Mutating a minibinder against a Caulobacter NTF2 family protein

The target is a nuclear transport factor 2 family protein from an unclassified Caulobacter, or possibly one domain of it. The starting design is a helical minibinder of 63 residues.

Target sequence: MTAEAERSAQQAVLAKAYEAVNAQDLVGVRDTLHPDATWPDTLEGGRLHGREAILAHFEQLFALTRPNIQLIRIVGETDGALDVEVQLLVQDHKGHIWSDTRARLTYRFADSLLSDVIILSGV

Starting design: MNYSLRERLSFMKFVFDGRKLGLDEAEELFEIYKEYAKYRPGLPGMDEEEFKERFEFVKEVLD

The two are predicted to dock like this:
Amino acid sequence: MTAEAERSAQQAVLAKAYEAVNAQDLVGVRDTLHPDATWPDTLEGGRLHGREAILAHFEQLFALTRPNIQLIRIVGETDGALDVEVQLLVQDHKGHIWSDTRARLTYRFADSLLSDVIILSGV
Amino acid sequence: MNYSLRERLSFMKFVFDGRKLGLDEAEELFEIYKEYAKYRPGLPGMDEEEFKERFEFVKEVLD
């Protein structure tokens, strides 16, 4: 696979993950995650290890909120990582806006699946 | 006071989880919260008056 094709696949899986989050679709989120992925715990702090722990986290998040994440731009690409700027809207199930922020994140990939996320700011 | 998004969501999760266990009264949950929050870095400390105000808002949201 060429570097250009790999980058295109990485951007496609990220777009698929955002679509799943925006639809609160746990199966869709699962399909984008590497089995050994790690992820920040935005409810309790620290990091989550493994796809199943991450899915349990998203299940809790969707039970409490309706997140919406929109890609603004890809800021950079280095060593198989995507550095992105997004708009993150978090609403409760009654439609109250709890947060509407610009955020920066770095995504890493393994086997064309999401394997790691670092929050740089805004979350 | 002014709580972060994480603190506010963690609080909502605390209420949600307590209600799943059948704990649906502010006074009841506040007694648990006082001890529980000491050991959970994502949960802010608050006095009883503030807890009751936030509990009622979150309860309405979760209903």
């Amino acid at each position: 696979m060429t570097a250009e094709a790999e980058r295109s696949a990485q951007q496609a899986v990220l777009a698929k993950a955002y679509e799943a989050v925006n639809a609160q679709d746990l199966v869709g989120v699962r399909d984008t995650l590497h089995p050994d992925a790690t992820w920040p715990d935005t409810l309790e702090g620290g990091r989550l290890h493994g796809r199943e722990a991450i899915l349990a986290h998203f299940e809790q998040l969707f039970a409490l909120t309706r997140p919406n994440i929109q890609l603004i731009r890809i800021v950079g690409e280095t060593d198989g990582a995507l550095d992105v700027e997004v708009q993150l809207l978090v609403q409760d199930h009654k439609g109250h806006i709890w947060s509407d922020t610009r955020a920066r994140l770095t995504y890493r990939f393994a086997d064309s699946l999401l394997s790691d996320v670092i929050i740089l700011s805004g979350v | 006071m002014n709580y972060s998004l994480r603190e506010r969501l963690s609080f909502m999760k605390f209420v949600f989880d307590g209600r799943k266990l059948g704990l649906d009264e502010a006074e009841e949950l506040f007694e648990i919260y006082k001890e529980y929050a000491k050991y959970r870095p994502g949960l802010p400390g608050m006095d009883e008056e503030e807890f009751k105000e936030r509990f009622e808002f979150v309860k309405e949201v979760l209903d």

Every structure and every change in binding described here is computed, with nothing measured at the bench.

The binder lays its first helix across the target. Its Leu5, Leu9, Met12 and Phe16 cover a largely hydrophobic patch that includes target Leu43, Leu64 and Trp98, while its Arg8 and Ser10 make hydrogen bonds to the target's backbone. Binder Lys13 and, from a loop, Arg40 both form salt bridges with target Glu44. The third helix rests Phe57 and Val61 on the target loop carrying Asp92, Lys94 and His96.

Each round mutates the template, meaning the best design so far. Mutations carry forward only if predicted binding improves.

Round 1. L9F/R40K changes binder Leu9, which sits against target Leu43 and Trp98, and Arg40, a partner of target Glu44. The pair makes predicted binding much weaker, and the variant has no reliable placement on the target. Lysine keeps the positive charge, so the bulkier ring at position 9 is the likelier cause, though neither change is tested alone.

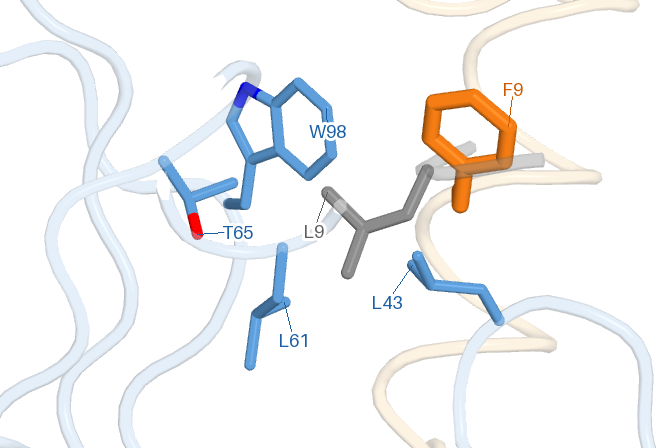
L9F among target Leu43, Leu61, Thr65 and Trp98, with the old side chain in gray, the new one in orange and target residues in blue. Throughout, dashed lines are the polar contacts of just the one model drawn; the text follows the consensus of the predictions, so the two can differ.

Round 2. K13I/E60L/D63N replaces binder Lys13, which pairs with target Glu44 and lies along Gln60 and Leu64, plus two acidic residues that graze target Lys94. Judged against the template, this variant's modelled hold is far looser. No dependable pose emerges, but the loss of the lysine's salt bridge is a plausible reason.

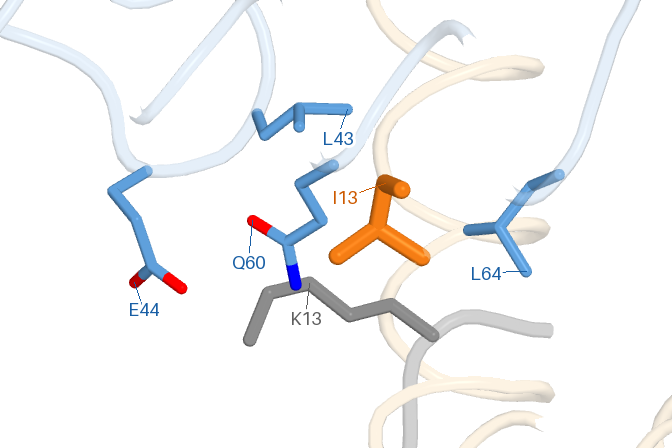
K13I beside target Leu43, Glu44, Gln60 and Leu64.

Round 3. L9P/D63E alters the binder leucine that meets target Leu43 and Trp98, and the terminal aspartate near target Lys94. Introduce these and what you get is a steep decline in predicted binding, with the pose left uncertain. Proline lacks the backbone NH that a helix needs for hydrogen bonding, so it may distort the main binding helix.

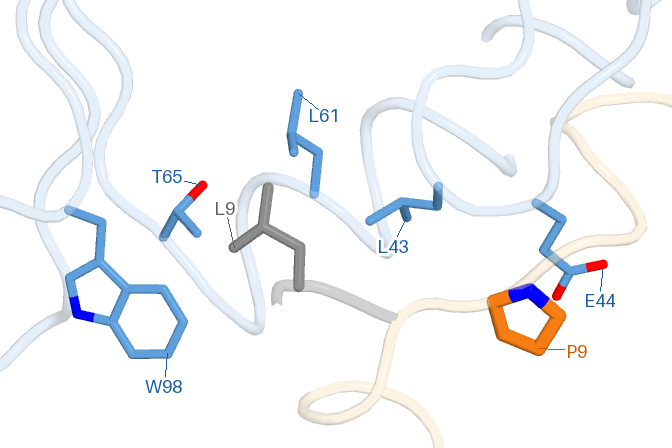
L9P laid onto the template's pose, near target Leu43, Leu61 and Trp98.

Round 4. N2P/M12Y/P41S changes binder Met12, which nestles against target Leu64 and Trp98, and two loop residues with no lasting target contact. The complex is predicted to bind much less tightly than the template's, and its contacts cannot be trusted. A rigid tyrosine may not fit where flexible methionine does, though the proline changes could also reshape the loops.

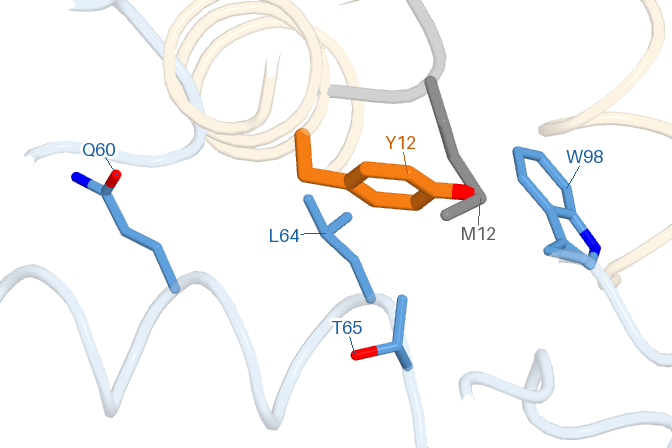
M12Y overlaid on the template's pose, with target Gln60, Leu64, Thr65 and Trp98.

Round 5. F57L/E60G falls in the binder's third helix, where Phe57 leans on target His96 and Glu60 brushes target Lys94. It makes computed binding weaker. Leu57 only skims target Trp98, while Gly60 stays near Lys94. Elsewhere, binder Leu5 trades target Trp98 and Ser99 for Leu88, Val90 and Val123, and binder Arg6 leaves target Leu43. Losing the ring against His96 may be the cost, or glycine may loosen the helix.

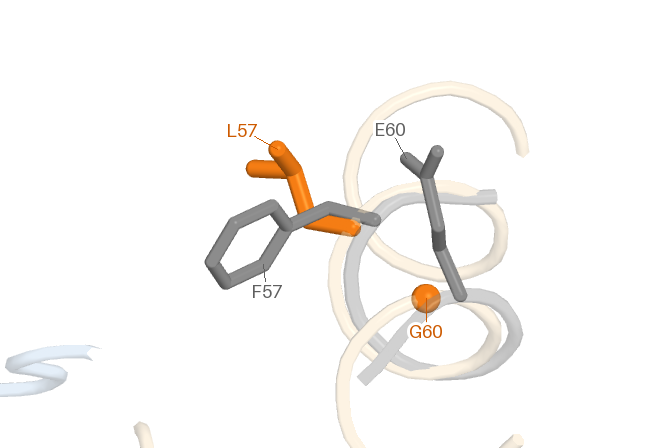
F57L and E60G, with the old binder laid onto the new pose and no target residue near enough to draw.

Round 6. R6Y/M12I/L62A replaces binder Arg6, which lies on target Thr42 and Leu43, along with Met12 on target Leu64 and Trp98, and Leu62 at the fringe of that same Leu64. Next to the template, the predicted grip is far looser. With no trustworthy pose, the contacts cannot say which mutation is responsible.

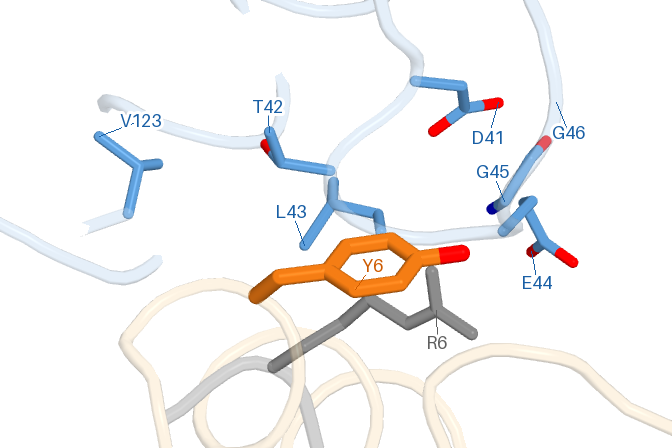
R6Y by the target stretch from Asp41 to Gly46, and Val123.

Round 7. R6K/K13E/E60D changes the binder's arginine on target Thr42 and Leu43, its lysine paired with target Glu44, and its glutamate near target Lys94. The result is a large decline in expected binding and no settled pose. Two of the swaps are conservative, but K13E puts a negative charge where it would face Glu44, so repulsion is a natural suspect.

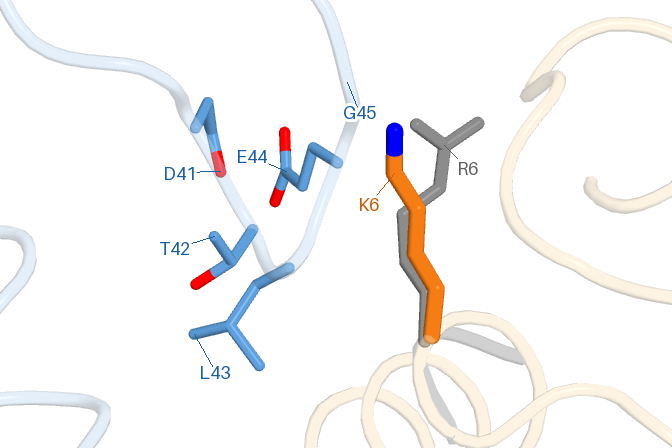
R6K placed on the template's pose, beside target Asp41 through Gly45.

Round 8. R6Y/R8Q/F16L alters three residues of the first helix. Arg6 touches target Thr42 and Leu43, Arg8 lies on target Trp98 and bonds to its backbone, and Phe16 covers target Ala63 and Leu64. The modelled complex binds far less tightly than the template's, with no clear arrangement. Shorter side chains at 8 and 16 might fall short of their partners, although R6Y is also shared with round 6.

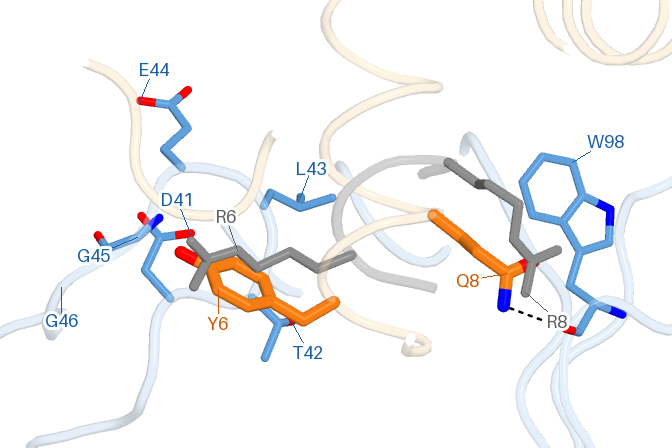
R6Y and R8Q with target Asp41 through Gly46 and Trp98.

Round 9. M12Y/D63E revisits the binder methionine against target Leu64 and Trp98, and the aspartate that grazes target Lys94. It makes predicted binding much weaker and leaves the pose unresolved. Since D63E is a mild change at the chain's end, this adds to the suspicion from round 4 that tyrosine fits poorly at position 12.

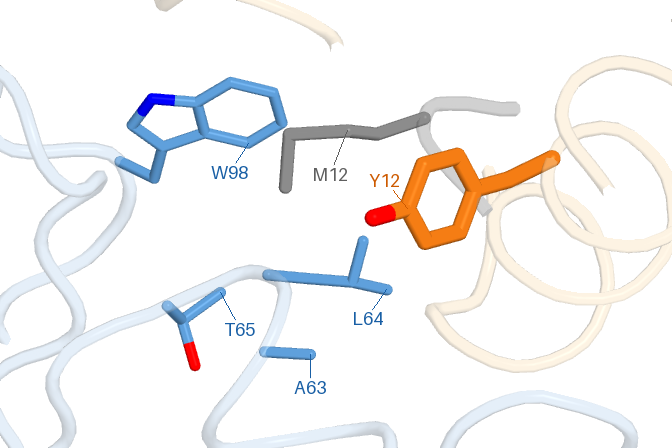
M12Y superimposed on the template's pose, near target Ala63, Leu64, Thr65 and Trp98.

Round 10. S10I/V61L replaces binder Ser10, which bonds to the backbone of target Leu43, and Val61, which rests on target Asp92 and Lys94. Compared with the template, the computed hold is looser. The new contacts are uncertain, but isoleucine has no hydroxyl to make serine's hydrogen bond, which may account for part of the loss.

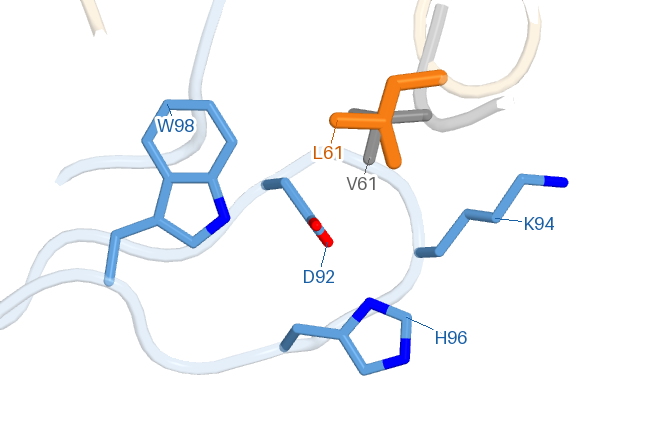
V61L next to target Asp92, Lys94, His96 and Trp98.

Round 11. M12Q/L62E changes binder Met12, on target Leu64 and Trp98, and binder Leu62, which just reaches Leu64. Make these swaps and you get a sharp drop in predicted binding, without a credible pose. Glutamine is about the size of methionine, so the trouble may be that both new side chains bring polar groups to a greasy surface.

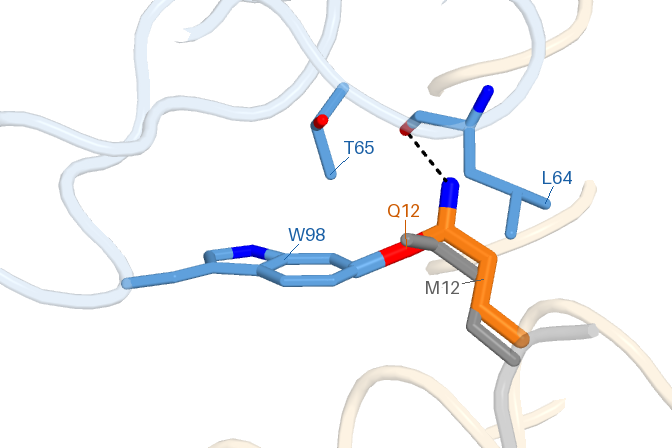
M12Q with target Leu64, Thr65 and Trp98.

Round 12. R6K/R40F replaces two binder arginines, one on target Thr42 and Leu43 and the other paired with target Glu44. The variant is expected to bind far less tightly than the template, which is still the starting design. Its placement is too doubtful for contacts to explain why.

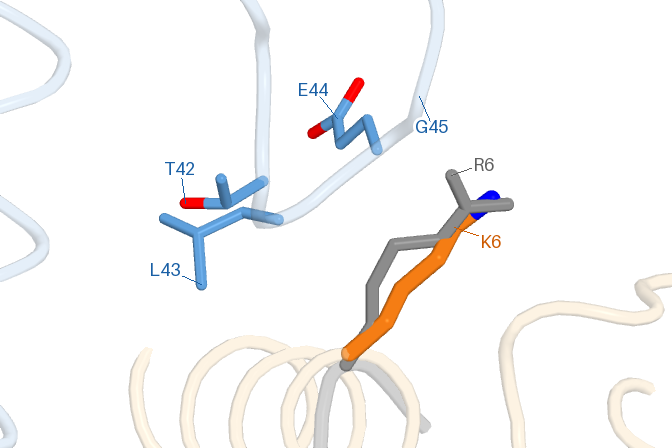
R6K beside target Thr42, Leu43, Glu44 and Gly45.

Round 13. S4T/R6I/F16Y changes binder Ser4, a loop residue with no steady partner, Arg6 on target Thr42 and Leu43, and Phe16 on target Ala63 and Leu64. It makes predicted binding stronger, and the variant becomes the template. Ile6 sits against target Thr42 and Val123, Thr4 grazes Val123, and Tyr16 keeps target Leu64. Binder Leu5 gains target Val90 and Val123, binder Lys13 moves from target Leu64 to Leu43, and binder Leu9 loses target Trp98. Better hydrophobic packing around Val123 may explain the gain, but no single mutation can take the credit.

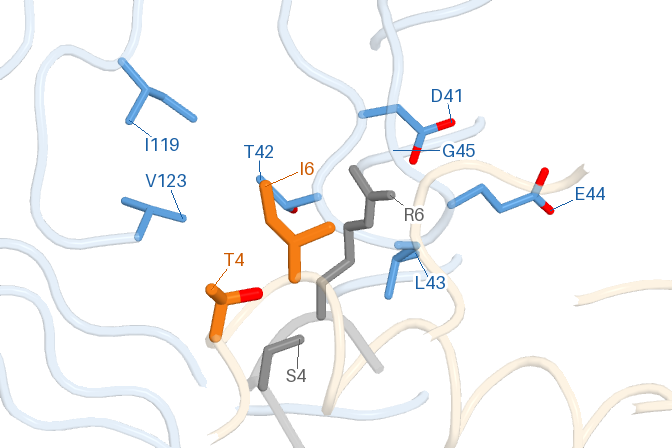
R6I and S4T near target Thr42, Leu43, Ile119 and Val123.

Round 14. T4S/I6E/G18A alters binder Thr4, near target Val123, Ile6, on target Thr42 and Val123, and Gly18, a first-helix residue without a steady contact. Judged against the new template, the modelled hold is far looser. Ser4 still grazes Val123 and Ala18 finds no partner, but Glu6 keeps only Thr42. Hydrogen bonds from the backbones of binder Gly42 and Glu60, to target Glu44 and Lys94 respectively, also disappear. A carboxylate probably suits neither the nonpolar Val123 nor the target's nearby acidic residues.

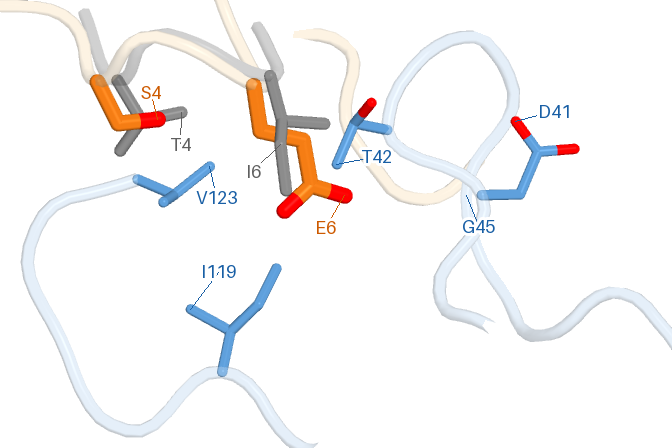
I6E and T4S with target Asp41, Thr42, Ile119 and Val123.

Round 15. L5I/I6S changes binder Leu5, which meets target Val90, Ser99 and Val123, and its neighbour Ile6, on target Thr42 and Val123. What follows is a large decline in computed binding, with no reliable pose. Reshaping one side chain while making the other small and polar could undo the packing around Val123.

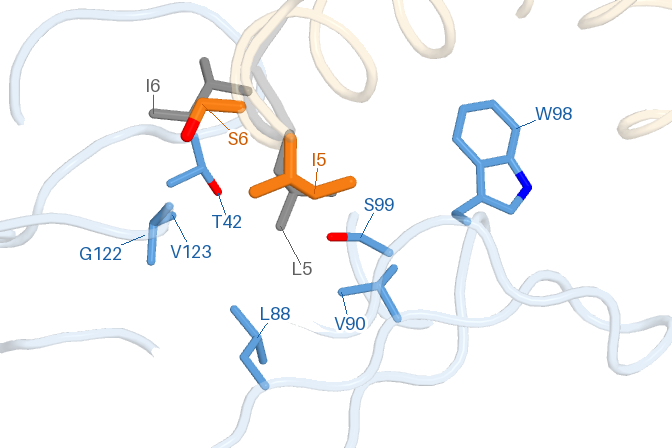
L5I and I6S among target Thr42, Leu88, Val90, Ser99 and Val123.

Round 16. K13R/Y16H replaces binder Lys13, which touches target Leu43, pairs with Glu44 and hydrogen bonds to Gln60, and binder Tyr16, on target Leu64. The complex is predicted to bind much less tightly than the template's, and its geometry is unclear. Positive charge alone may not be enough at 13, or histidine may cover Leu64 poorly.

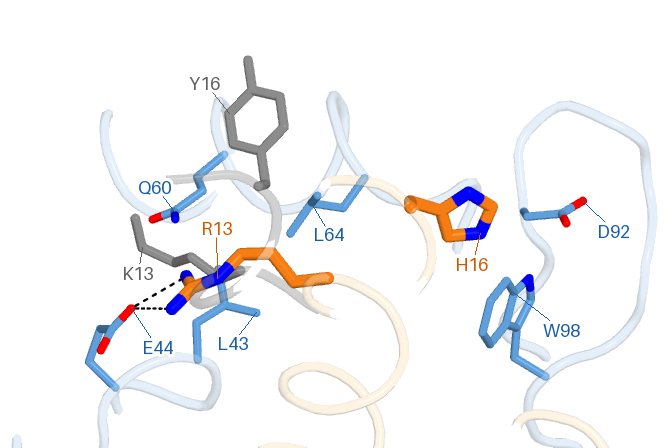
K13R and Y16H near target Leu43, Glu44, Gln60 and Leu64.

Round 17. R8K/R40I changes binder Arg8, which lies on target Trp98 and bonds to its backbone, and binder Arg40, salt-bridged to target Glu44. It makes predicted binding stronger, and both mutations are kept. Lys8 preserves both interactions with Trp98, while Ile40 rests against Glu44 without a salt bridge. Binder Leu5 adds target Leu88, and binder Met12 adds target Thr65. The charge at 40 seems dispensable here, perhaps because binder Lys13 still pairs with Glu44, though the two mutations' effects cannot be separated.

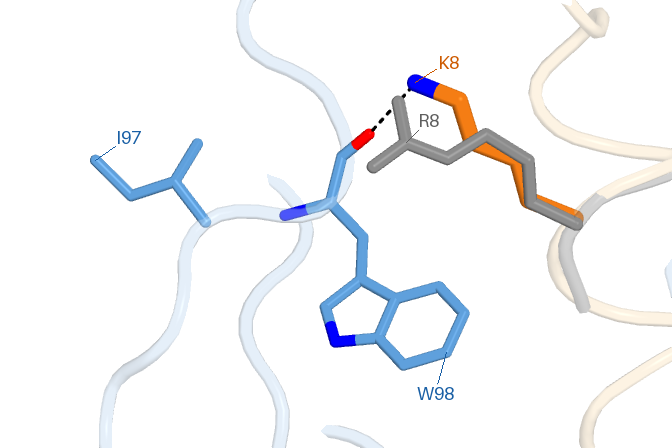
R8K beside target Ile97 and Trp98.

The best design is the round 17 variant, which carries S4T/R6I/R8K/F16Y/R40I. It is predicted to bind far better than the start, and its interface is modelled with confidence.

Final design: MNYTLIEKLSFMKFVYDGRKLGLDEAEELFEIYKEYAKYIPGLPGMDEEEFKERFEFVKEVLD

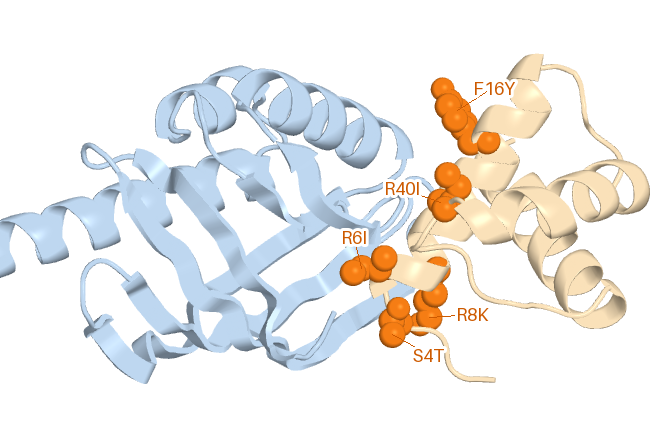
The whole final complex, with the target in pale blue, the binder in pale orange and side chains that differ from the start as orange spheres.

For this target, the predictions favor a helix with a nonpolar face. Binder Leu5 and Ile6 share target Val123, with Leu5 also reaching the strand residues Leu88 and Val90. Binder Leu9 covers target Leu43 and Val90, a flexible Met12 spans target Leu64, Thr65 and Trp98, and an aromatic ring at 16 rests on Leu64.

Polar contacts flank that face. The favored binder has a long basic side chain at 8 for the backbone of target Trp98, serine at 10 for the backbone of target Leu43 and Glu44, and lysine at 13 for the charge of Glu44. Its loop from Ile40 to Gly42 lies along target Glu44 and Gly45, while its Phe57, Glu60 and Val61 hold target His96, Lys94 and Asp92 respectively.

The predictions disfavor variants with serine or glutamate at binder position 6, phenylalanine or proline at 9, or any tested replacement of Ser10, Met12, Lys13 or Phe57. Every mutation is tried in company, so these are leads about individual positions, and each would need its own test.